The starting design was a 122-residue nanobody that sat against an acylphosphatase from Pseudomonadota, with CDR2 on a helix and nearby loops and CDR3 reaching across to the strands. All structures and binding effects described here were computed, and none was measured.

Target: MTGVYRFRVRGRVQGVGFRQATQRRASQLGLDGWVRNLADGSVEGLAAGAPAALERLRQWLQHGPPTAWVDALDWQADAEPVEAGAGYQVRR

Starting design: QVQLQESGGGLVQPGGSLRLSCAASGFTSSIKGMSWVRQAPGEGREWVSSVDYVLDTTWYDDSVKGRFTIARDNVKNTLYLLMDSLKSDDTAVYYCTTKVTRPWTGRKEDVWGQGTQVTVSS

Here is the predicted structure of the unmutated complex.
Amino acid sequence: MTGVYRFRVRGRVQGVGFRQATQRRASQLGLDGWVRNLADGSVEGLAAGAPAALERLRQWLQHGPPTAWVDALDWQADAEPVEAGAGYQVRR
Amino acid sequence: QVQLQESGGGLVQPGGSLRLSCAASGFTSSIKGMSWVRQAPGEGREWVSSVDYVLDTTWYDDSVKGRFTIARDNVKNTLYLLMDSLKSDDTAVYYCTTKVTRPWTGRKEDVWGQGTQVTVSS
Repeated sequence: MTGVYRFRVRGRVQGVGFRQATQRRASQLGLDGWVRNLADGSVEGLAAGAPAALERLRQWLQHGPPTAWVDALDWQADAEPVEAGAGYQVRR
Repeated sequence: QVQLQESGGGLVQPGGSLRLSCAASGFTSSIKGMSWVRQAPGEGREWVSSVDYVLDTTWYDDSVKGRFTIARDNVKNTLYLLMDSLKSDDTAVYYCTTKVTRPWTGRKEDVWGQGTQVTVSS
């Protein structure tokens, strides 16, 4: 079974390698999707894959990479289609 | 209490190599990962590379990928940045940094070293 989740991370999460860390973690977990910086200083993304892998990503996103301070994580089911096997990408 | 001290900076020619060290001391068991960040004169801070000690993973900014390697020595509590194929654009003060939670208050804080200067000039 495959789930799709949209997330948004607020805090000191830009300029700290957050998108690259997310891409690496999501790829290790076999998830597809993308992550990007938003103009308000937050990070947004989409992740699709097995429920257990999605939960591991969610748990990681609550802390992020070593220099990030995550103040809040929004994690919501989404209907946006994600091509299985497309990989996990950093977007602009 | 965690303290970080960088060393290994210097003056090198383009194409040269340097190894930066970041010695960690104090309550180092609280460190879950570390990063290198650099700042050129008149510029903002630029993240360079990180390691996650729990997941044992590393990642890099695209501008240094393939040229820089982050590595650690857990016995010495030392983080390294091995820099190869240096360019003039790599000239900056390089800092190591981490975040910690203070054990008795629970307060989160960033810990930064004092920095080490890397200058790449023809």

Numbering is sequential along each chain, not by antibody convention. The binder's framework Trp47 lay against target Val16, Gly17 and Gln20. Its Lys99 hydrogen-bonded to the target backbone at His63 and Ala68, and its Asp110 paired with target Arg12. All mutations were in the binder.

Trial 1 changed glycine 33 to aspartate in CDR1 and leucine 55 to serine in CDR2. Gly33 had grazed target Pro66, and Leu55 had rested on target Arg25. What happened to predicted binding was that it fell sharply. No reliable pose emerged, so a charge beside proline and the loss of leucine packing both remained possible causes.

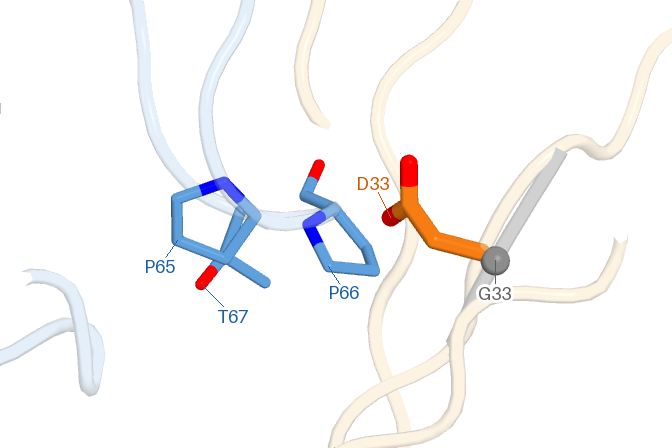
Glycine 33 to aspartate, laid onto the earlier pose near target Pro65, Pro66 and Thr67, with the old side chain gray, the new one orange and target residues blue. In every panel, a dashed line is a polar contact in that particular model; the text follows the consensus of the predictions, so the two can differ.

Trial 2 changed tryptophan 59 to tyrosine in CDR2. The indole had hydrogen-bonded to the target's Gly17 backbone and covered its Gln20, Ala21, Pro65 and Pro66. Our model suggested that the mutation greatly enhanced recognition, and the variant became the incumbent. Tyr59 touched target Ala21, Arg24 and Pro66, while binder Ser35, Ser50 and Thr57 gained contacts. The smaller ring may have let these neighbors settle closer.

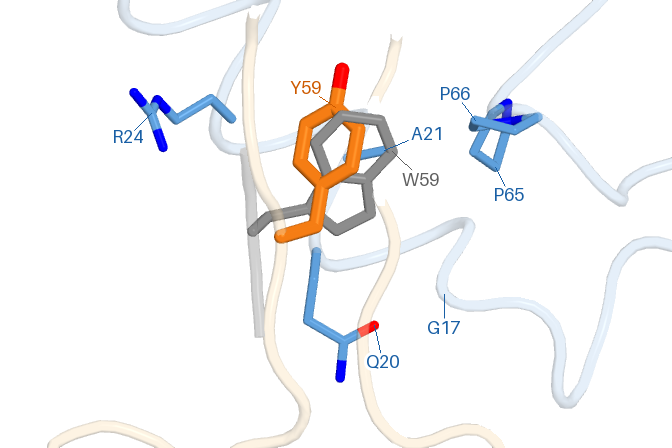
Tryptophan 59 to tyrosine, with target Gly17, Gln20, Ala21, Arg24, Pro65 and Pro66.

Trial 3 changed serine 35 to glycine in CDR1 and threonine 58 to serine in CDR2. Ser35 had hydrogen-bonded to target Thr67, and the Thr58 backbone to target Arg24. Built from the incumbent, this variant was predicted to be the weaker binder. Ser58 kept its bond, but Gly35 scarcely reached Thr67. Losing that hydroxyl may have mattered, although binder Ser50 picked up a bond to Thr67.

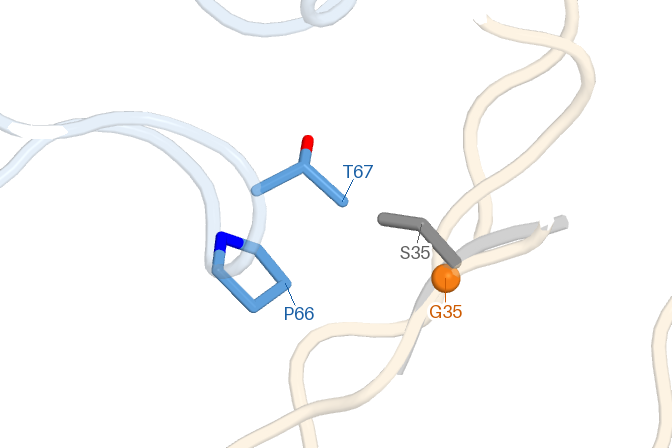
Serine 35 to glycine, with target Pro66 and Thr67.

Trial 4 changed threonine 57 to leucine in CDR2 and valine 100 to glycine in CDR3. Thr57 had leaned on target Arg24, and Val100 had brushed target Trp69. Predicted binding roughly held, and the incumbent stayed. Leu57 added contact with target Gln28, perhaps offset by contacts lost at binder Ser35 and Ser50.

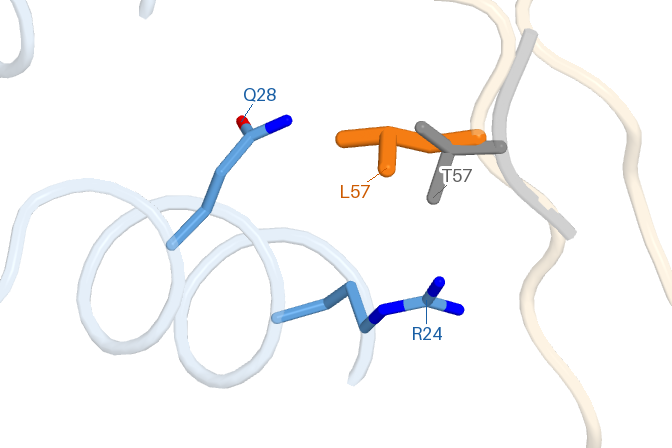
Threonine 57 to leucine, with target Arg24 and Gln28.

Trial 5 changed methionine 34 to tryptophan, at a CDR1 position that had hardly met target Pro66. Relative to the incumbent, this made a poorer predicted binder. Trp34 was similarly peripheral. Binder Leu55 and Thr57 gained contacts while Ser50 left Pro66, suggesting that the added bulk shifted CDR2.

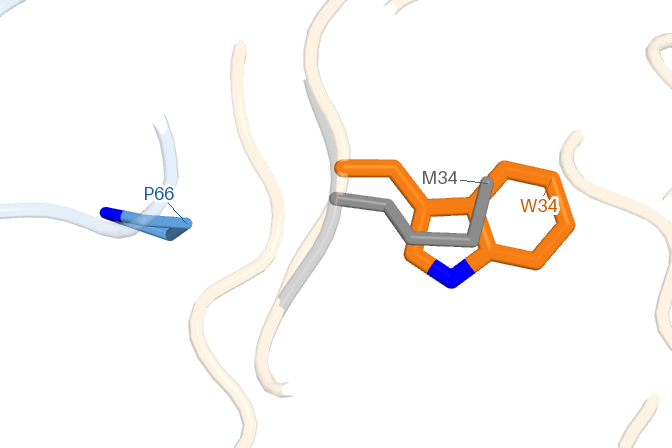
Methionine 34 to tryptophan, with target Pro66.

Trial 6 changed aspartate 110 to serine in CDR3. Asp110 had formed a salt bridge with target Arg12 and a hydrogen bond with target Trp69. Computationally, the variant bound far less favorably than the incumbent. Ser110 managed only a hydrogen bond to Arg12, probably a poor substitute for a carboxylate serving both partners.

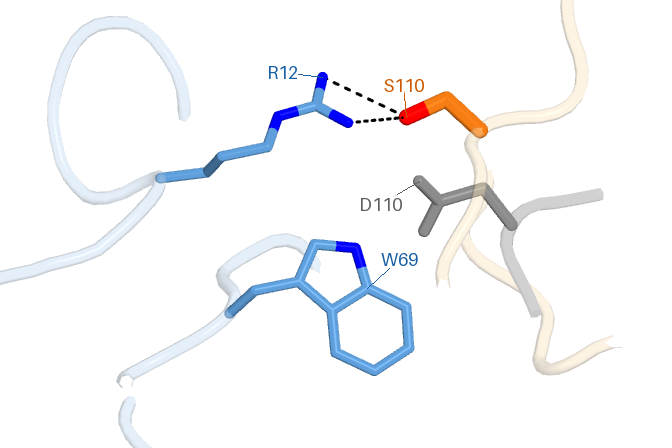
Aspartate 110 to serine, with target Arg12 and Trp69.

Trial 7 changed lysine 108 to arginine in CDR3, where the lysine had lain against target Trp69. Predicted binding went up, and the mutation was carried forward. Arg108 preserved the packing and added a salt bridge to target Asp71, likely through its longer reach and broad guanidinium group.

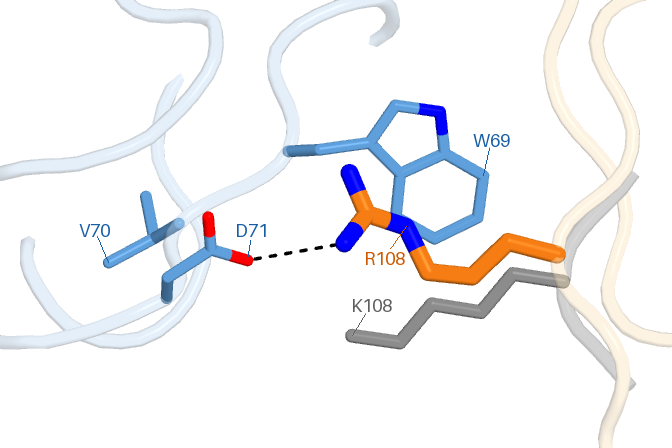
Lysine 108 to arginine, with target Trp69, Val70 and Asp71.

Trial 8 changed threonine 58 to tyrosine and, in CDR3, threonine 98 to glutamine. The Thr58 backbone had bonded to target Arg24, and Thr98 had skimmed target Thr67. Our model suggested that the pair severely hindered recognition. Neither new residue held a stable contact, and binder Ser35, Ser50 and Tyr59 lost contacts with target Pro66 or Thr67. Either larger side chain could have disturbed the fit.

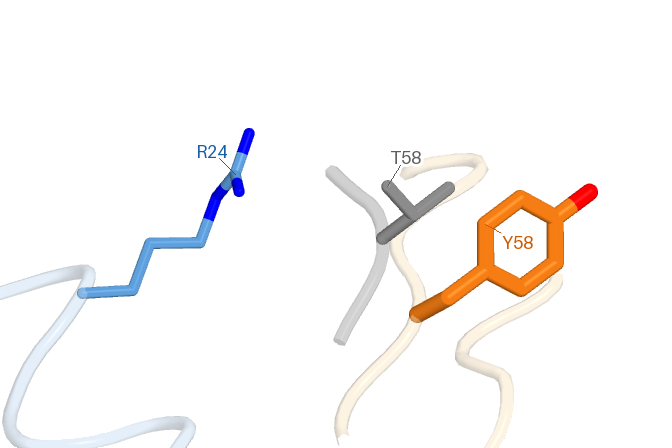
Threonine 58 to tyrosine, with target Arg24.

Trial 9 changed threonine 98 to serine alone, at that same marginal contact with target Thr67. The variant, built from the incumbent, was much the weaker binder in the prediction. Ser98 had no lasting contact, and binder Ser35, Tyr59 and Lys99 loosened from target Pro66 or Thr67. The threonine methyl may have supported the shape of CDR3.

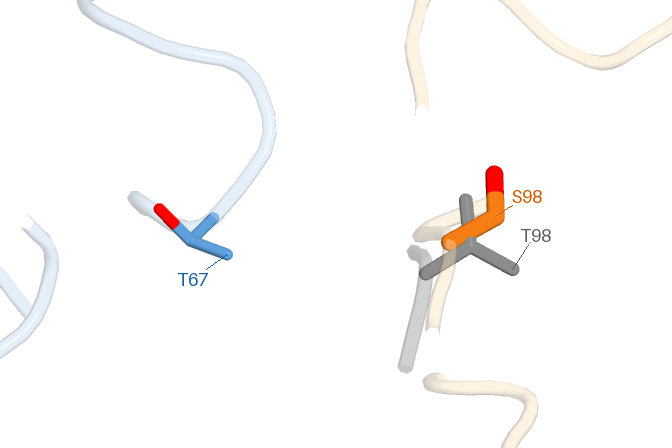
Threonine 98 to serine, with target Thr67.

Trial 10 changed arginine 108 to methionine. Arg108 had engaged target Trp69 and Asp71. Modelled binding worsened greatly. Met108 still lay on Trp69, but binder Tyr59 and Lys99 slipped off target Pro66. The missing salt bridge was a likely cause.

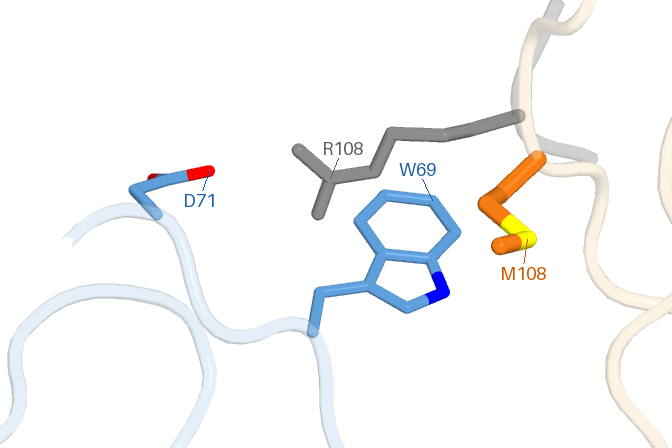
Arginine 108 to methionine, with target Trp69 and Asp71.

Trial 11 changed aspartate 52 to histidine in CDR2 and arginine 108 to glutamine. Asp52 had touched target Pro66, and Arg108 target Trp69 and Asp71. Relative to the incumbent, the pair made a far poorer predicted binder. The pose was too uncertain to explain this, though glutamine could not have supplied the salt bridge.

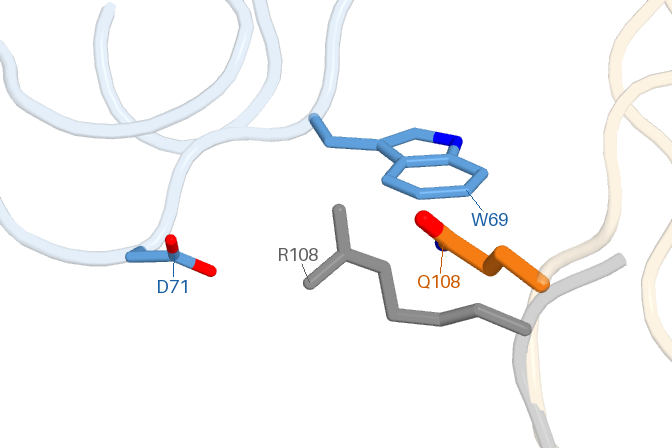
Arginine 108 to glutamine, with target Trp69 and Asp71.

Trial 12 changed tyrosine 59 to lysine. The ring had sat among target Ala21, Arg24 and Pro66. Computationally, the variant bound very unfavorably compared with the incumbent. It could not be placed reliably, plausibly because lysine removed aromatic packing and brought a positive charge near Arg24.

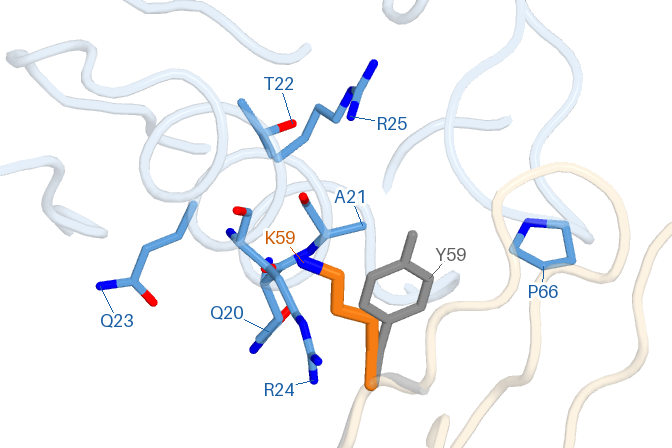
Tyrosine 59 to lysine, laid onto the earlier pose, with target Gln20 through Arg25 and Pro66.

Trial 13 changed serine 35 to threonine and, in CDR3, threonine 101 to valine. Ser35 had bonded to target Thr67, and Thr101 had just reached target Trp69. What happened to computed binding was a steep drop. Thr35 touched Thr67 without the hydrogen bond, Val101 met Trp69, and binder Ser50 and Tyr59 left target Pro66. Crowding at position 35 was possible, but neither mutation was tested alone.

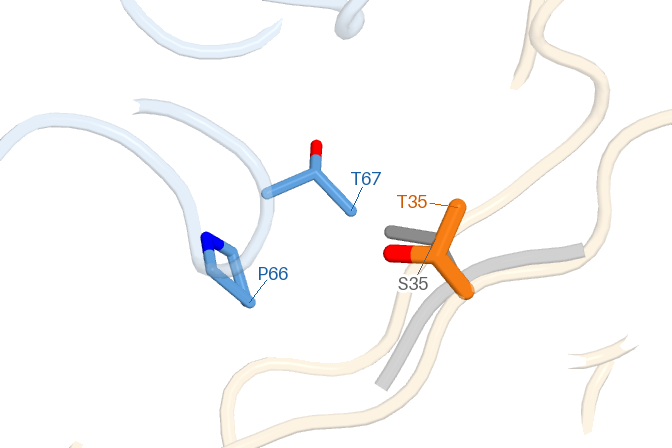
Serine 35 to threonine, with target Pro66 and Thr67.

Trial 14 changed threonine 57 to leucine and tyrosine 59 to tryptophan. Both old residues had contacted target Arg24, and Tyr59 also target Ala21 and Pro66. Our model suggested that the pair enhanced recognition, and both were kept. Leu57 spanned target Arg24, Arg25 and Gln28, and Trp59 recovered its original contacts. Binder Leu55 gained a backbone bond to Gln28, and Lys99 bonded to the target backbone at His63 and Pro65, although Ser35 lost its bond. Since neither residue had looked advantageous earlier, their value probably depended on each other or on the surrounding sequence.

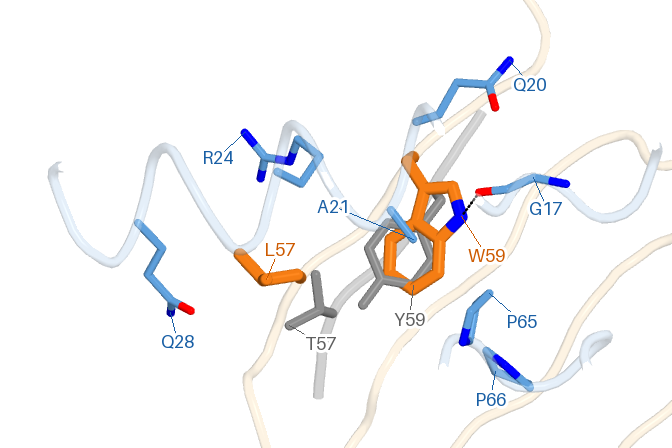
Tyrosine 59 to tryptophan and threonine 57 to leucine, with target Gly17, Gln20, Ala21, Arg24, Gln28, Pro65 and Pro66.

Trial 15 changed leucine 57 to tryptophan and arginine 108 to tyrosine. Leu57 had covered target Arg24, Arg25 and Gln28, and Arg108 target Trp69 and Asp71. Made from the new incumbent, the variant was predicted to be a far weaker binder. Trp57 kept the same partners and Tyr108 met target Arg12 and Trp69, but the salt bridge and the newly gained backbone bonds vanished, which probably outweighed the added aromatic surface.

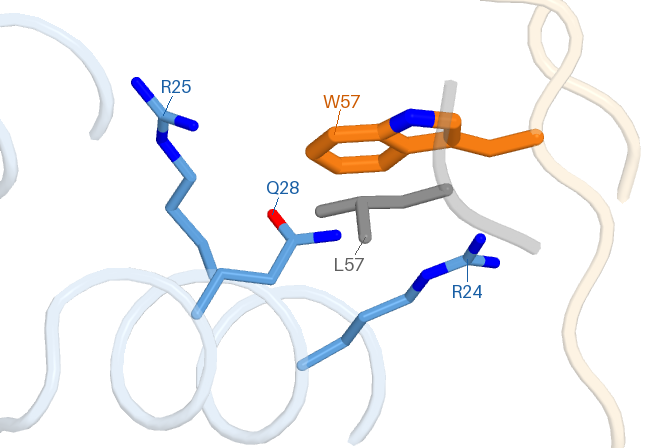
Leucine 57 to tryptophan, with target Arg24, Arg25 and Gln28.

Trial 16 changed arginine 108 to isoleucine, again replacing the partner of target Trp69 and Asp71. Predicted binding worsened sharply. Ile108 retained only Trp69, and binder Lys99 lost its bonds to target His63 and Pro65. Hydrophobic contact alone seemed insufficient here.

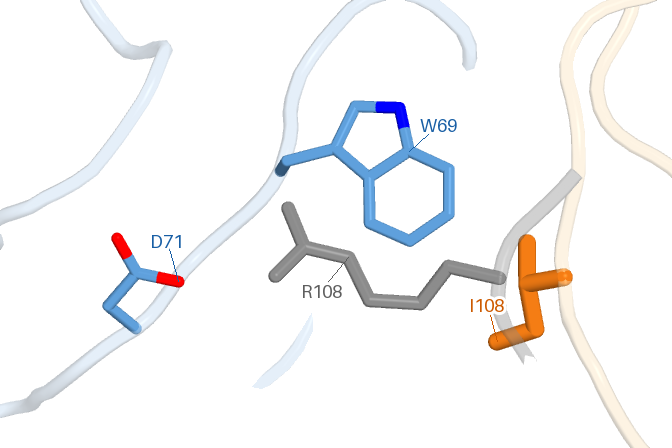
Arginine 108 to isoleucine, with target Trp69 and Asp71.

Trial 17 changed arginine 108 to lysine at the same contacts. Relative to the incumbent, this gave a poorer predicted binder. Lys108 lay on target Trp69 without bridging to Asp71. Its positive charge may explain why it cost less than the neutral replacements.

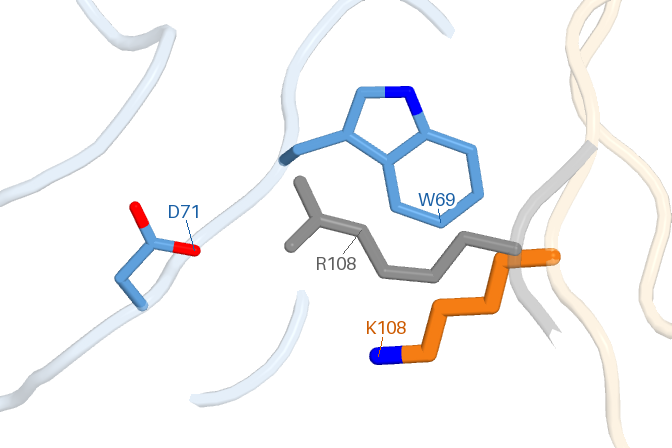
Arginine 108 to lysine, with target Trp69 and Asp71.

Trial 18 changed serine 50 to leucine in CDR2 and threonine 101 to lysine. Ser50 had rested against target Pro66, and Thr101 had grazed target Trp69. Computationally, the variant bound much less favorably than the incumbent. With no dependable pose, crowding by leucine and a misplaced lysine charge remained conjectures.

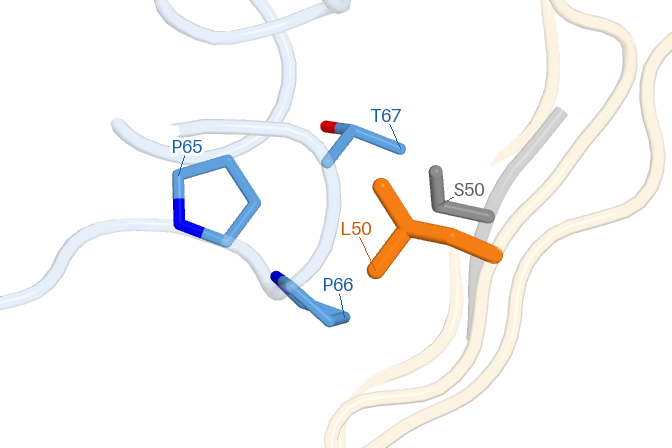
Serine 50 to leucine, with target Pro65, Pro66 and Thr67.

Trial 19 changed leucine 55 to tyrosine and, in CDR3, glutamate 109 to tyrosine. Leu55 had touched target Arg25 and bonded through its backbone to target Gln28, while Glu109 had brushed target Trp69. Predicted binding went up, and both mutations were kept. Tyr55 preserved those contacts and reached target Trp60, while Tyr109 stayed peripheral. The added aromatic packing was a plausible cause, but the two mutations were not separated.

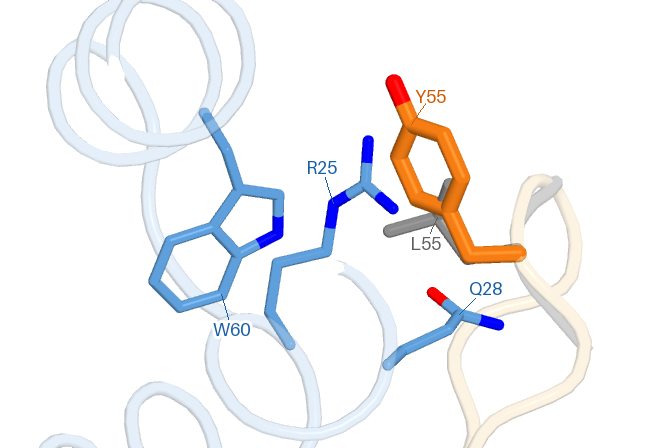
Leucine 55 to tyrosine, with target Arg25, Gln28 and Trp60.

This last variant was the best overall and was predicted to bind far better than the start. It differed by Tyr55, Leu57, Arg108 and Tyr109, and its confidently modelled interface also included a salt bridge from framework Asp62 to target Arg92.

Final design: QVQLQESGGGLVQPGGSLRLSCAASGFTSSIKGMSWVRQAPGEGREWVSSVDYVYDLTWYDDSVKGRFTIARDNVKNTLYLLMDSLKSDDTAVYYCTTKVTRPWTGRRYDVWGQGTQVTVSS

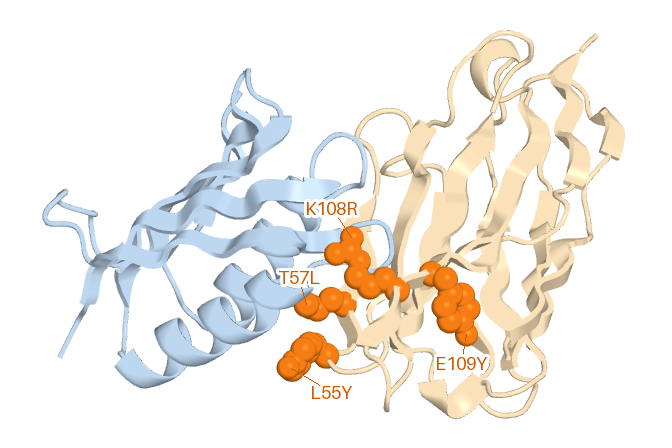
The final complex, with the target pale blue, the binder pale orange and side chains that differ from the start as orange spheres.

Around target Trp69, the predictions favored complementary charges on the binder: arginine at 108 for Asp71 and aspartate at 110 for Arg12, with Lys99 bonding to the adjoining loop backbone. Along the target surface from Gly17 to Gln28, they favored aromatic and aliphatic packing from binder Trp47, Tyr55, Leu57 and Trp59, plus the backbone bond from Thr58. Position 59 did best with a ring matched to its surroundings, tyrosine alongside Thr57 or tryptophan alongside Leu57. Near target Pro66 and Thr67, they favored keeping the binder's small Gly33, Ser35, Ser50 and Thr98, though much of that evidence came from paired mutations. They argued against neutralizing 108 or 110, placing lysine at 59, adding bulk near Pro66, or assuming that a residue with little target contact was free to change.